How does an antibody grip a surface crowded with negative charge? This site on a bacterial 2Fe-2S ferredoxin mixes glutamates and aspartates with a lysine and a few nonpolar side chains. Charged groups are comfortable in water, so a binder that covers them has to offer something in return.

Target sequence: MPKMTFIYPDGKRQEVEAPLGQSILEIARANDVPIEGACDGSLSCSTCHVIVEPGYYELLDPAAEDEEDMLDLAIGVTKTSRLGCQVRMTEGLDGLTVTLSEETADFYKG

Starting antibody Fv: VH: QVQLVQSGAEVKKPGASVKVSCKAFGYTFTSKALHWVRQAPGQGLEWVGWINPKSGRTRYAQKFQGRVTMTRDTSISTAYMELSRLRSDDTAVYYCARESDKDQWPLASWGQGTMVTVSS VL: DIQMTQSPSSVSASVGDRVTIACQASQYIYYMVNWYQQRPGKAPQLLIYKASSLQSGVPSRFSGSGSGTDFTLTINSLQPEDFATYYCQQDYTYSDTFGGGTKLEIK

Predicted structure:
Amino acid sequence: MPKMTFIYPDGKRQEVEAPLGQSILEIARANDVPIEGACDGSLSCSTCHVIVEPGYYELLDPAAEDEEDMLDLAIGVTKTSRLGCQVRMTEGLDGLTVTLSEETADFYKG
Amino acid sequence: QVQLVQSGAEVKKPGASVKVSCKAFGYTFTSKALHWVRQAPGQGLEWVGWINPKSGRTRYAQKFQGRVTMTRDTSISTAYMELSRLRSDDTAVYYCARESDKDQWPLASWGQGTMVTVSS
Amino acid sequence: DIQMTQSPSSVSASVGDRVTIACQASQYIYYMVNWYQQRPGKAPQLLIYKASSLQSGVPSRFSGSGSGTDFTLTINSLQPEDFATYYCQQDYTYSDTFGGGTKLEIK
């Protein structure tokens, strides 16, 4: 079973089981990780924005143009930002590490 | 062989606008992002912004937000940077630069630079 | 915005010397640092990317190291063509990102 890690804005790390083929958003929801995902993966929002660790970012398929359009609407985007609904677990991504944006974590705290 | 060829030197008065071009050769123009970097005389390098030539999407350094516009014409493999409301401290050499073939962000290929002089 | 603090601002050295140039980021940026060489009157040229990876065609006397916030460029056995200005650059975010430069002069 592959695993992945969510890093919270306060530095808390949460390692979870990450079944092959599930998106980061699906994995987060299964483990009560506070990602909004308002459009439920339909690429009509940016509320599942995560920041991918650069080493793992290089292993991802490039973001599609419509994902890049949605990322332009996200707050706190870096060059390794992705939408969590668009990244799916593979064997090669075992240990995948992402950071929750400050906006995402605040939503679930509030 | 990747080559970026920029338009010639410009002399402008304060308050005017300048548009610098960067024509790309030797690769598929839409396959790699282009960046603009400037260098005032005797000074260091300063990032201005970035354009994705496929989508036309841009990001600008905060300092230039509202004054810079980056565009491209994919039919002639040419990117443009327009800077408005010019001030004397905009005097600089303006470079276009392309991201590396191997990696997304490092600036592996540079144009020759375009001197823009802003003086009254 | 991420500040890249580069030191020293200038250094005098002789052919054959070893020179080390430092760059410090104001926040954690993993290995997202590139190094450029600029000869007088010329455009910059990429030397090192991802902190330590050598760009194609760059001599092996150039090396980069570091991660997190502290990065170095080392030039072993200086050659006459190495007298230039060197810049670090972070490319983790979309902000103004270059260090102030280090001018390497012949002693």
């Amino acid at each position: 079973m592959p695993k992945m890690t969510f890093i919270y804005p306060d530095g808390k790390r949460q390692e979870v089981e990450a079944p092959l083929g599930q998106s980061i958003l699906e994995i987060a929801r299964a483990n009560d990780v506070p990602i909004e995902g308002a459009c439920d993966g339909s690429l009509s929002c940016s509320t599942c924005h995560v920041i991918v660790e650069p080493g793992y970012y290089e292993l991802l398929d490039p973001a599609a143009e419509d994902e890049e359009d949605m990322l332009d609407l996200a707050i706190g985007v870096t060059k390794t930002s992705r939408l969590g609904c668009q990244v799916r677990m593979t064997e090669g991504l075992d240990g995948l590490t992402v950071t929750l944006s400050e906006e995402t974590a605040d939503f679930y705290k509030g | 062989q990747v080559q970026l060829v920029q338009s010639g030197a410009e002399v402008k008065k304060p308050g005017a606008s300048v548009k610098v071009s960067c024509k790309a050769f030797g690769y598929t123009f839409t396959s790699k992002a282009l960046h603009w970097v400037r260098q005032a005389p005797g000074q260091g390098l300063e990032w201005v912004g970035w354009i994705n030539p496929k989508s036309g999407r841009t990001r600008y350094a905060q300092k230039f937000q509202g004054r810079v516009t980056m565009t491209r014409d994919t039919s002639i493999s040419t990117a443009y940077m327009e800077l408005s409301r010019l001030r004397s401290d905009d005097t600089a050499v303006y470079y276009c630069a392309r991201e590396s073939d191997k990696d997304q962000w490092p600036l592996a290929s540079w144009g020759q630079g375009t001197m823009v002089t802003v003086s009254s | 915005d991420i500040q890249m603090t580069q030191s020293p601002s200038s250094v005098s050295a002789s052919v054959g010397d070893r020179v080390t140039i430092a760059c410090q980021a104001s926040q954690y940026i993993y290995y997202m640092v590139n190094w450029y060489q600029q000869r007088p009157g010329k455009a910059p040229q990429l030397l090192i990317y991802k902190a330590s990876s050598l760009q194609s065609g760059v001599p092996s006397r150039f090396s980069g190291s570091g991660s997190g916030t502290d990065f170095t460029l080392t030039i072993n056995s200086l050659q006459p063509e190495d007298f230039a200005t060197y810049y670090c650059q972070q490319d983790y975010t979309y902000s103004d990102t270059f260090g102030g430069g280090t001018k390497l002069e012949i002693k």

All structures and outcomes here come from computer predictions, with nothing measured. Numbering runs sequentially along each chain, without an antibody numbering scheme. Binder residues are marked VH or VL, and unmarked residues belong to the target. Each trial makes swaps in the parent sequence, meaning the best design so far.

Which way does binding move with R to F at VH position 57 and Y to R at VL position 92?

Prediction: Sharply downward. In the parent sequence, VH R57 forms salt bridges with E68, D69 and D72, while VL Y92 rests against T78 and shares a backbone hydrogen bond with K79. The variant has no reliable pose. Losing the charge pairing or the tyrosine ring could be responsible.

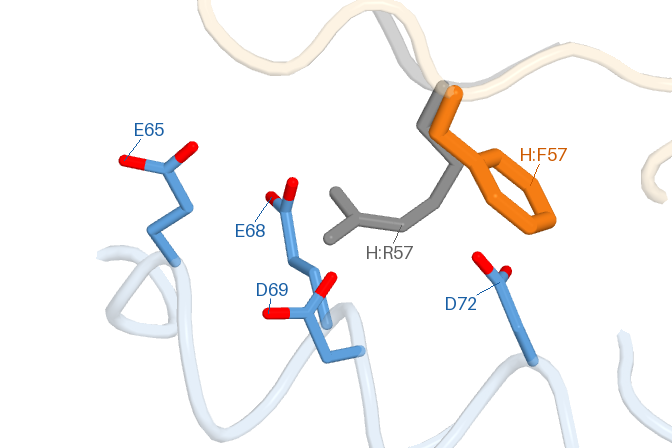
R to F at VH position 57, overlaid on the parent pose near E65, E68, D69 and D72, with the old side chain gray, the new orange and the target blue. The close-ups each come from a single predicted structure, whose polar contacts are dashed; the text goes by what most predictions agree on, which may be fewer bonds.

How does Y to R at VL position 30 affect the bound state?

Prediction: It is greatly destabilised. VL Y30 lies against E53 and P54, and with arginine no convincing complex emerges. Even beside a glutamate, a broad ring seems more useful here than a positive charge.

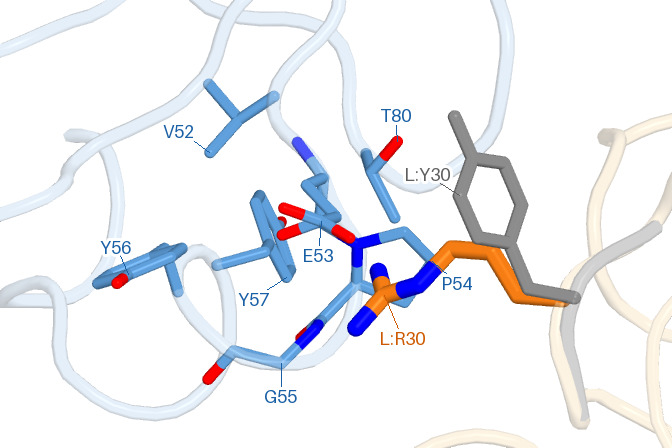
Y to R at VL position 30, overlaid on the parent pose near E53 and P54.

With K to N at VH position 54, D to W at VL position 91 and Y to D at VL position 94, is binding tightened or loosened?

Prediction: Loosened a great deal, by the look of it. Originally VH K54 grazes E65, VL D91 contacts K79, and VL Y94 leans on T78 and K79. The variant cannot be placed with confidence, leaving both added bulk and altered charge as suspects.

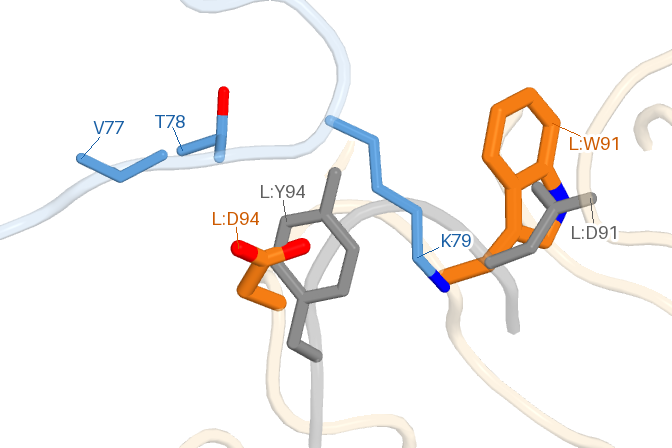
D to W at VL position 91 and Y to D at VL position 94, beside V77, T78 and K79.

Would a variant with W to S at VH position 105, Y to D at VL position 92 and Y to S at VL position 94 bind the target better or worse than the parent sequence?

Prediction: Far worse. VH W105 covers Y57, K79 and T80, and both VL tyrosines touch T78. No dependable pose remains, perhaps because removing three rings strips away too much packing.

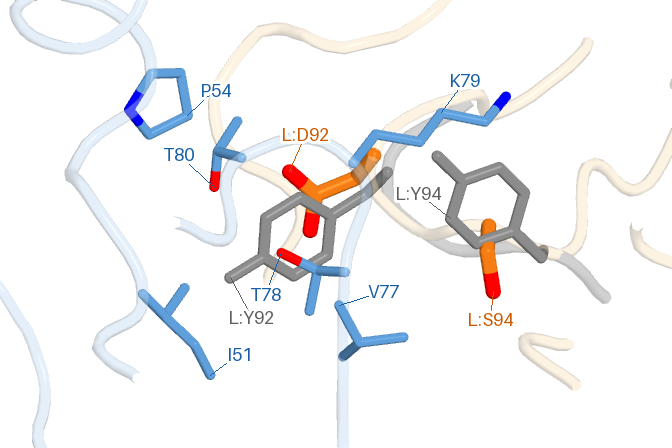
Y to D at VL position 92 and Y to S at VL position 94, overlaid on the parent pose near T78 and K79.

What's the verdict on K to Y at VH position 54?

Prediction: Neutral, with binding about the same. Either side chain only brushes E65, so little appears to be at stake. Lysine stays.

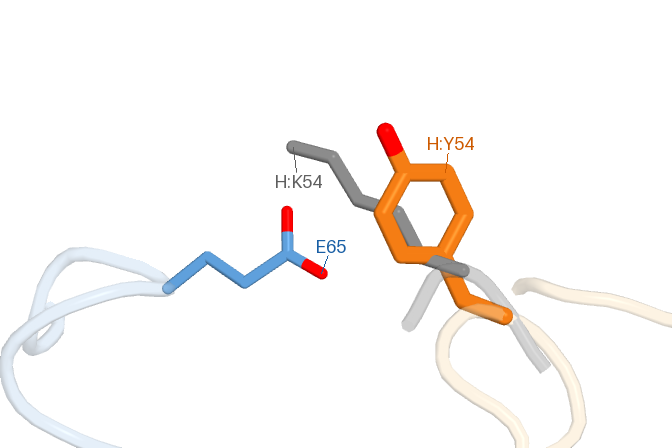
K to Y at VH position 54, beside E65.

Does Y to P at VL position 92 improve binding?

Prediction: No, binding weakens, and the pose becomes uncertain. Proline removes the ring that meets T78, and its constrained backbone may disturb the hydrogen bond with K79.

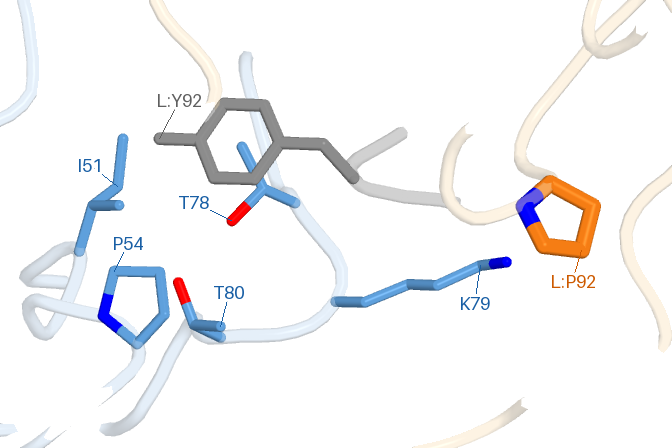
Y to P at VL position 92, overlaid on the parent pose near T78 and K79.

In which direction does Y to D at VL position 31 shift binding?

Prediction: No real shift. VL Y31 sits against P54 and hydrogen bonds to E58 and the backbone of P54 and G55. Aspartate makes no lasting contact, although VL Y92 now reaches I51. The contacts do not readily explain why the loss costs so little. Tyrosine is retained.

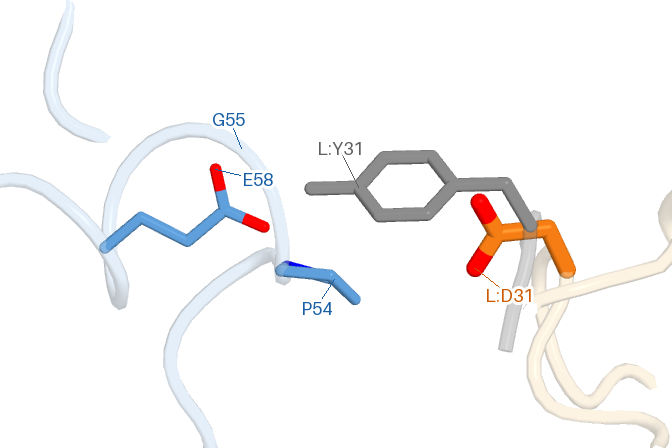
Y to D at VL position 31, beside P54, G55 and E58.

What does Y to S at VL position 94 do to the bound state?

Prediction: It is essentially unaltered. Packing against T78 and K79 gives way to a glancing touch on V77. VH R57 also loses packing with D69, and VH R59 its salt bridge to D72. This ring looks dispensable, though the parent sequence keeps it.

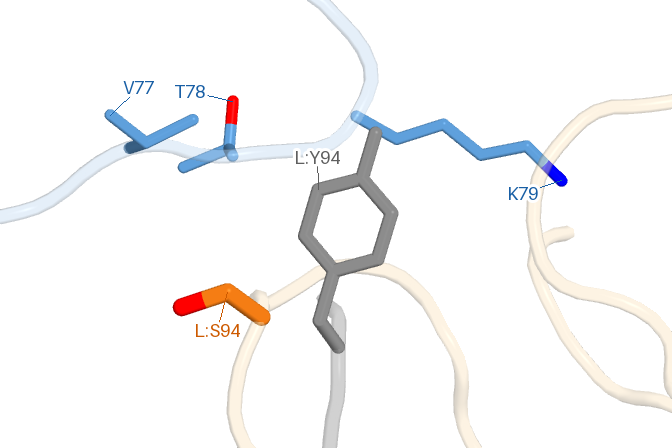
Y to S at VL position 94, beside V77, T78 and K79.

Do R to N at VH position 57, R to L at VH position 59 and Y to M at VL position 92 tighten or loosen binding?

Prediction: They appear to loosen it. Two arginines that pair with D72 disappear, along with the ring against T78. Leaving the acidic helix without those partners may hurt, but there is no trustworthy pose to check.

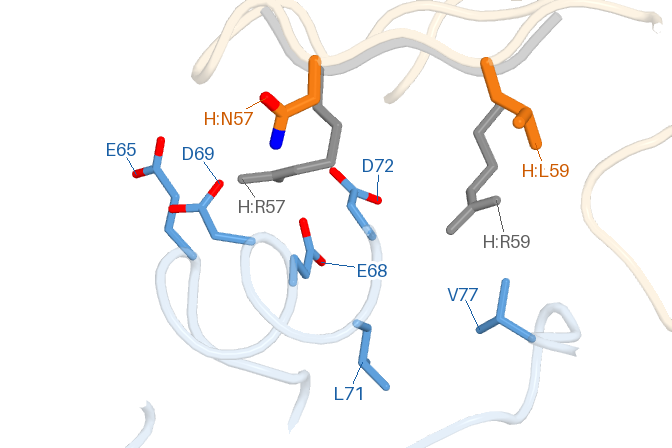
R to N at VH position 57 and R to L at VH position 59, overlaid on the parent pose near E68, D69 and D72.

Would a variant with R to N at VH position 57 and Y to F at VL position 92 bind better or worse?

Prediction: About the same, so the parent sequence stands. VH N57 gives up the salt bridges but touches and hydrogen bonds to D72, while VH R59 switches to that residue's backbone. VL F92 preserves the tyrosine's contacts and adds I51. VH R57 thus seems replaceable, pointing to the leucine or methionine in the previous trial's decline.

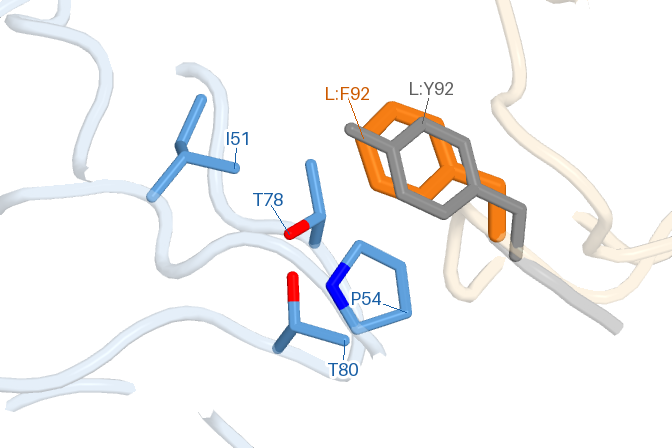
Y to F at VL position 92, beside I51, P54, T78 and T80.

What's the verdict on Q to F at VH position 104?

Prediction: Favourable, with improved binding. Glutamine only skims Y57, whereas phenylalanine settles against P54 and E58. Elsewhere, VL Y94 gains V77 and VH R57 lets go of D69. The new ring probably helps by covering the proline and the glutamate's carbon stem. This swap enters the parent sequence.

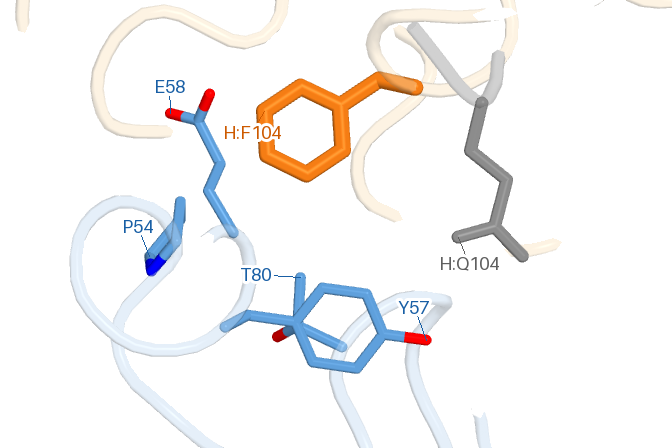
Q to F at VH position 104, beside P54, Y57, E58 and T80.

Does T to E at VL position 93, together with Y to R at VL position 94, improve binding?

Prediction: Yes, and both swaps are kept. VL R94 preserves the packing along V77, T78 and K79, adding salt bridges to E68 and D72 and a hydrogen bond to the T78 backbone. VL position 93 hardly meets the target either way. VH R57 regains D69, and VL M32 reaches T80. Arginine's long stem and charged tip plausibly suit this spot, though neither swap is tested alone.

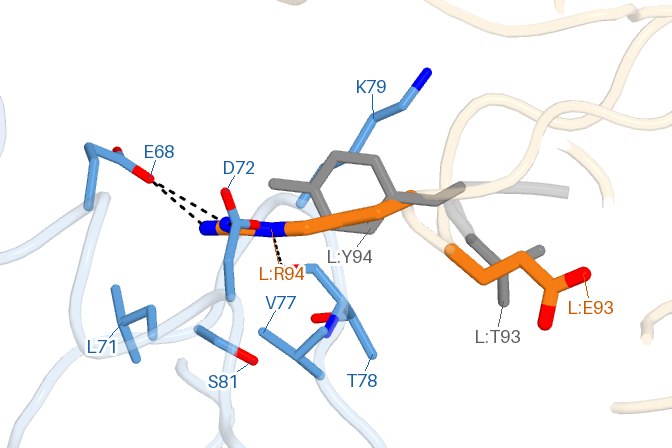
T to E at VL position 93 and Y to R at VL position 94, near E68, D72, V77, T78 and K79.

Which way does D to E at VL position 91 move binding?

Prediction: Neither way appreciably. VL D91 by now forms a salt bridge with K79, while the longer glutamate simply rests against that lysine. Extra reach seems to offer nothing, and aspartate stays.

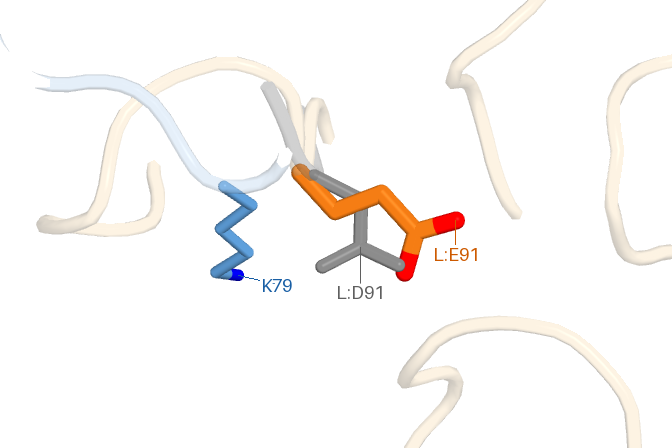
D to E at VL position 91, beside K79.

How do M to N at VL position 32 and R to D at VL position 94 affect the bound state?

Prediction: It is strongly destabilised, with no credible pose. In the parent sequence, VL M32 offers a nonpolar surface to P54 and T80, and VL R94 a positive charge to E68 and D72. Aspartate probably repels those acids, but losing methionine may matter too.

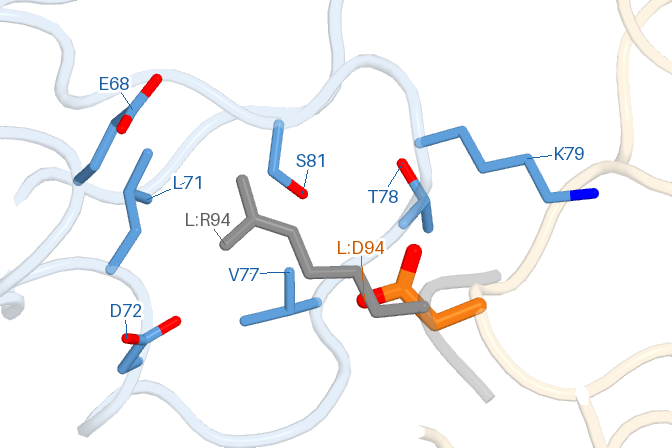
R to D at VL position 94, near E68, D72, V77, T78 and K79.

With T to I at VH position 28, A to K at VH position 33 and D to P at VH position 103, is binding tightened or loosened?

Prediction: Tightened, and all three swaps carry forward. VH K33 forms a salt bridge with D72 where alanine makes no steady contact. Proline removes a negative charge close to E58, and VH position 28 stays out of contact. VH N52 gains a hydrogen bond to D72 and VH K54 a salt bridge to E65, while VH R57 trades its bridges to D69 and D72 for packing against L73. Better charge matching is a likely explanation, though the credit cannot be divided.

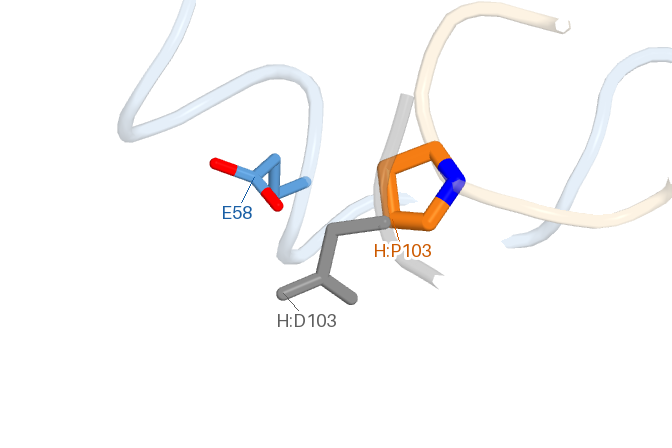
D to P at VH position 103, beside E58.

That variant is the best overall, and is predicted to bind far better than the starting antibody. It carries VH I28, K33, P103 and F104, plus VL E93 and R94.

Final sequence: VH: QVQLVQSGAEVKKPGASVKVSCKAFGYIFTSKKLHWVRQAPGQGLEWVGWINPKSGRTRYAQKFQGRVTMTRDTSISTAYMELSRLRSDDTAVYYCARESDKPFWPLASWGQGTMVTVSS VL: DIQMTQSPSSVSASVGDRVTIACQASQYIYYMVNWYQQRPGKAPQLLIYKASSLQSGVPSRFSGSGSGTDFTLTINSLQPEDFATYYCQQDYERSDTFGGGTKLEIK

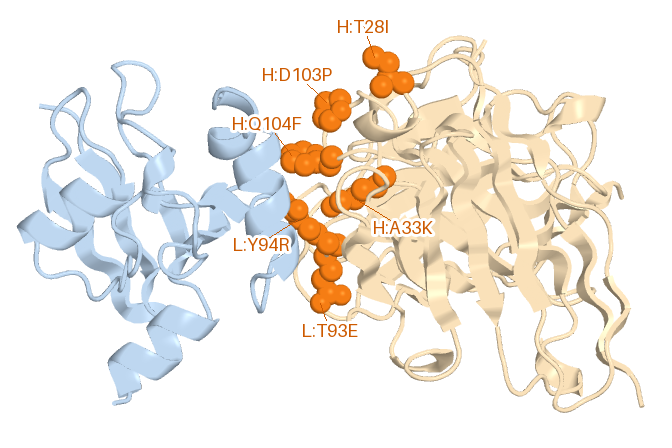
The final complex, with the target pale blue, the binder pale orange and side chains that differ from the start as orange spheres.

So what does this target want? The predictions favour positive charge facing its acidic helix, with VH K33 and VL R94 converging on D72, and VL R94 also reaching E68. The target's K79 calls for the opposite charge, supplied by VL D91 and VL D96.

Around P54 and the loop from T78 to T80, they favour aromatic and nonpolar packing. The clearest cases are VL Y30 and VH F104, supported by VH W105, VL M32 and a ring at VL position 92. VH position 54 and VL position 31 look more forgiving.

They argue against arginine at VL position 30 and proline at VL position 92. More tentatively, because those swaps come in groups, they also discourage acids at VL position 94 and VH position 103, and removing several interface rings at once.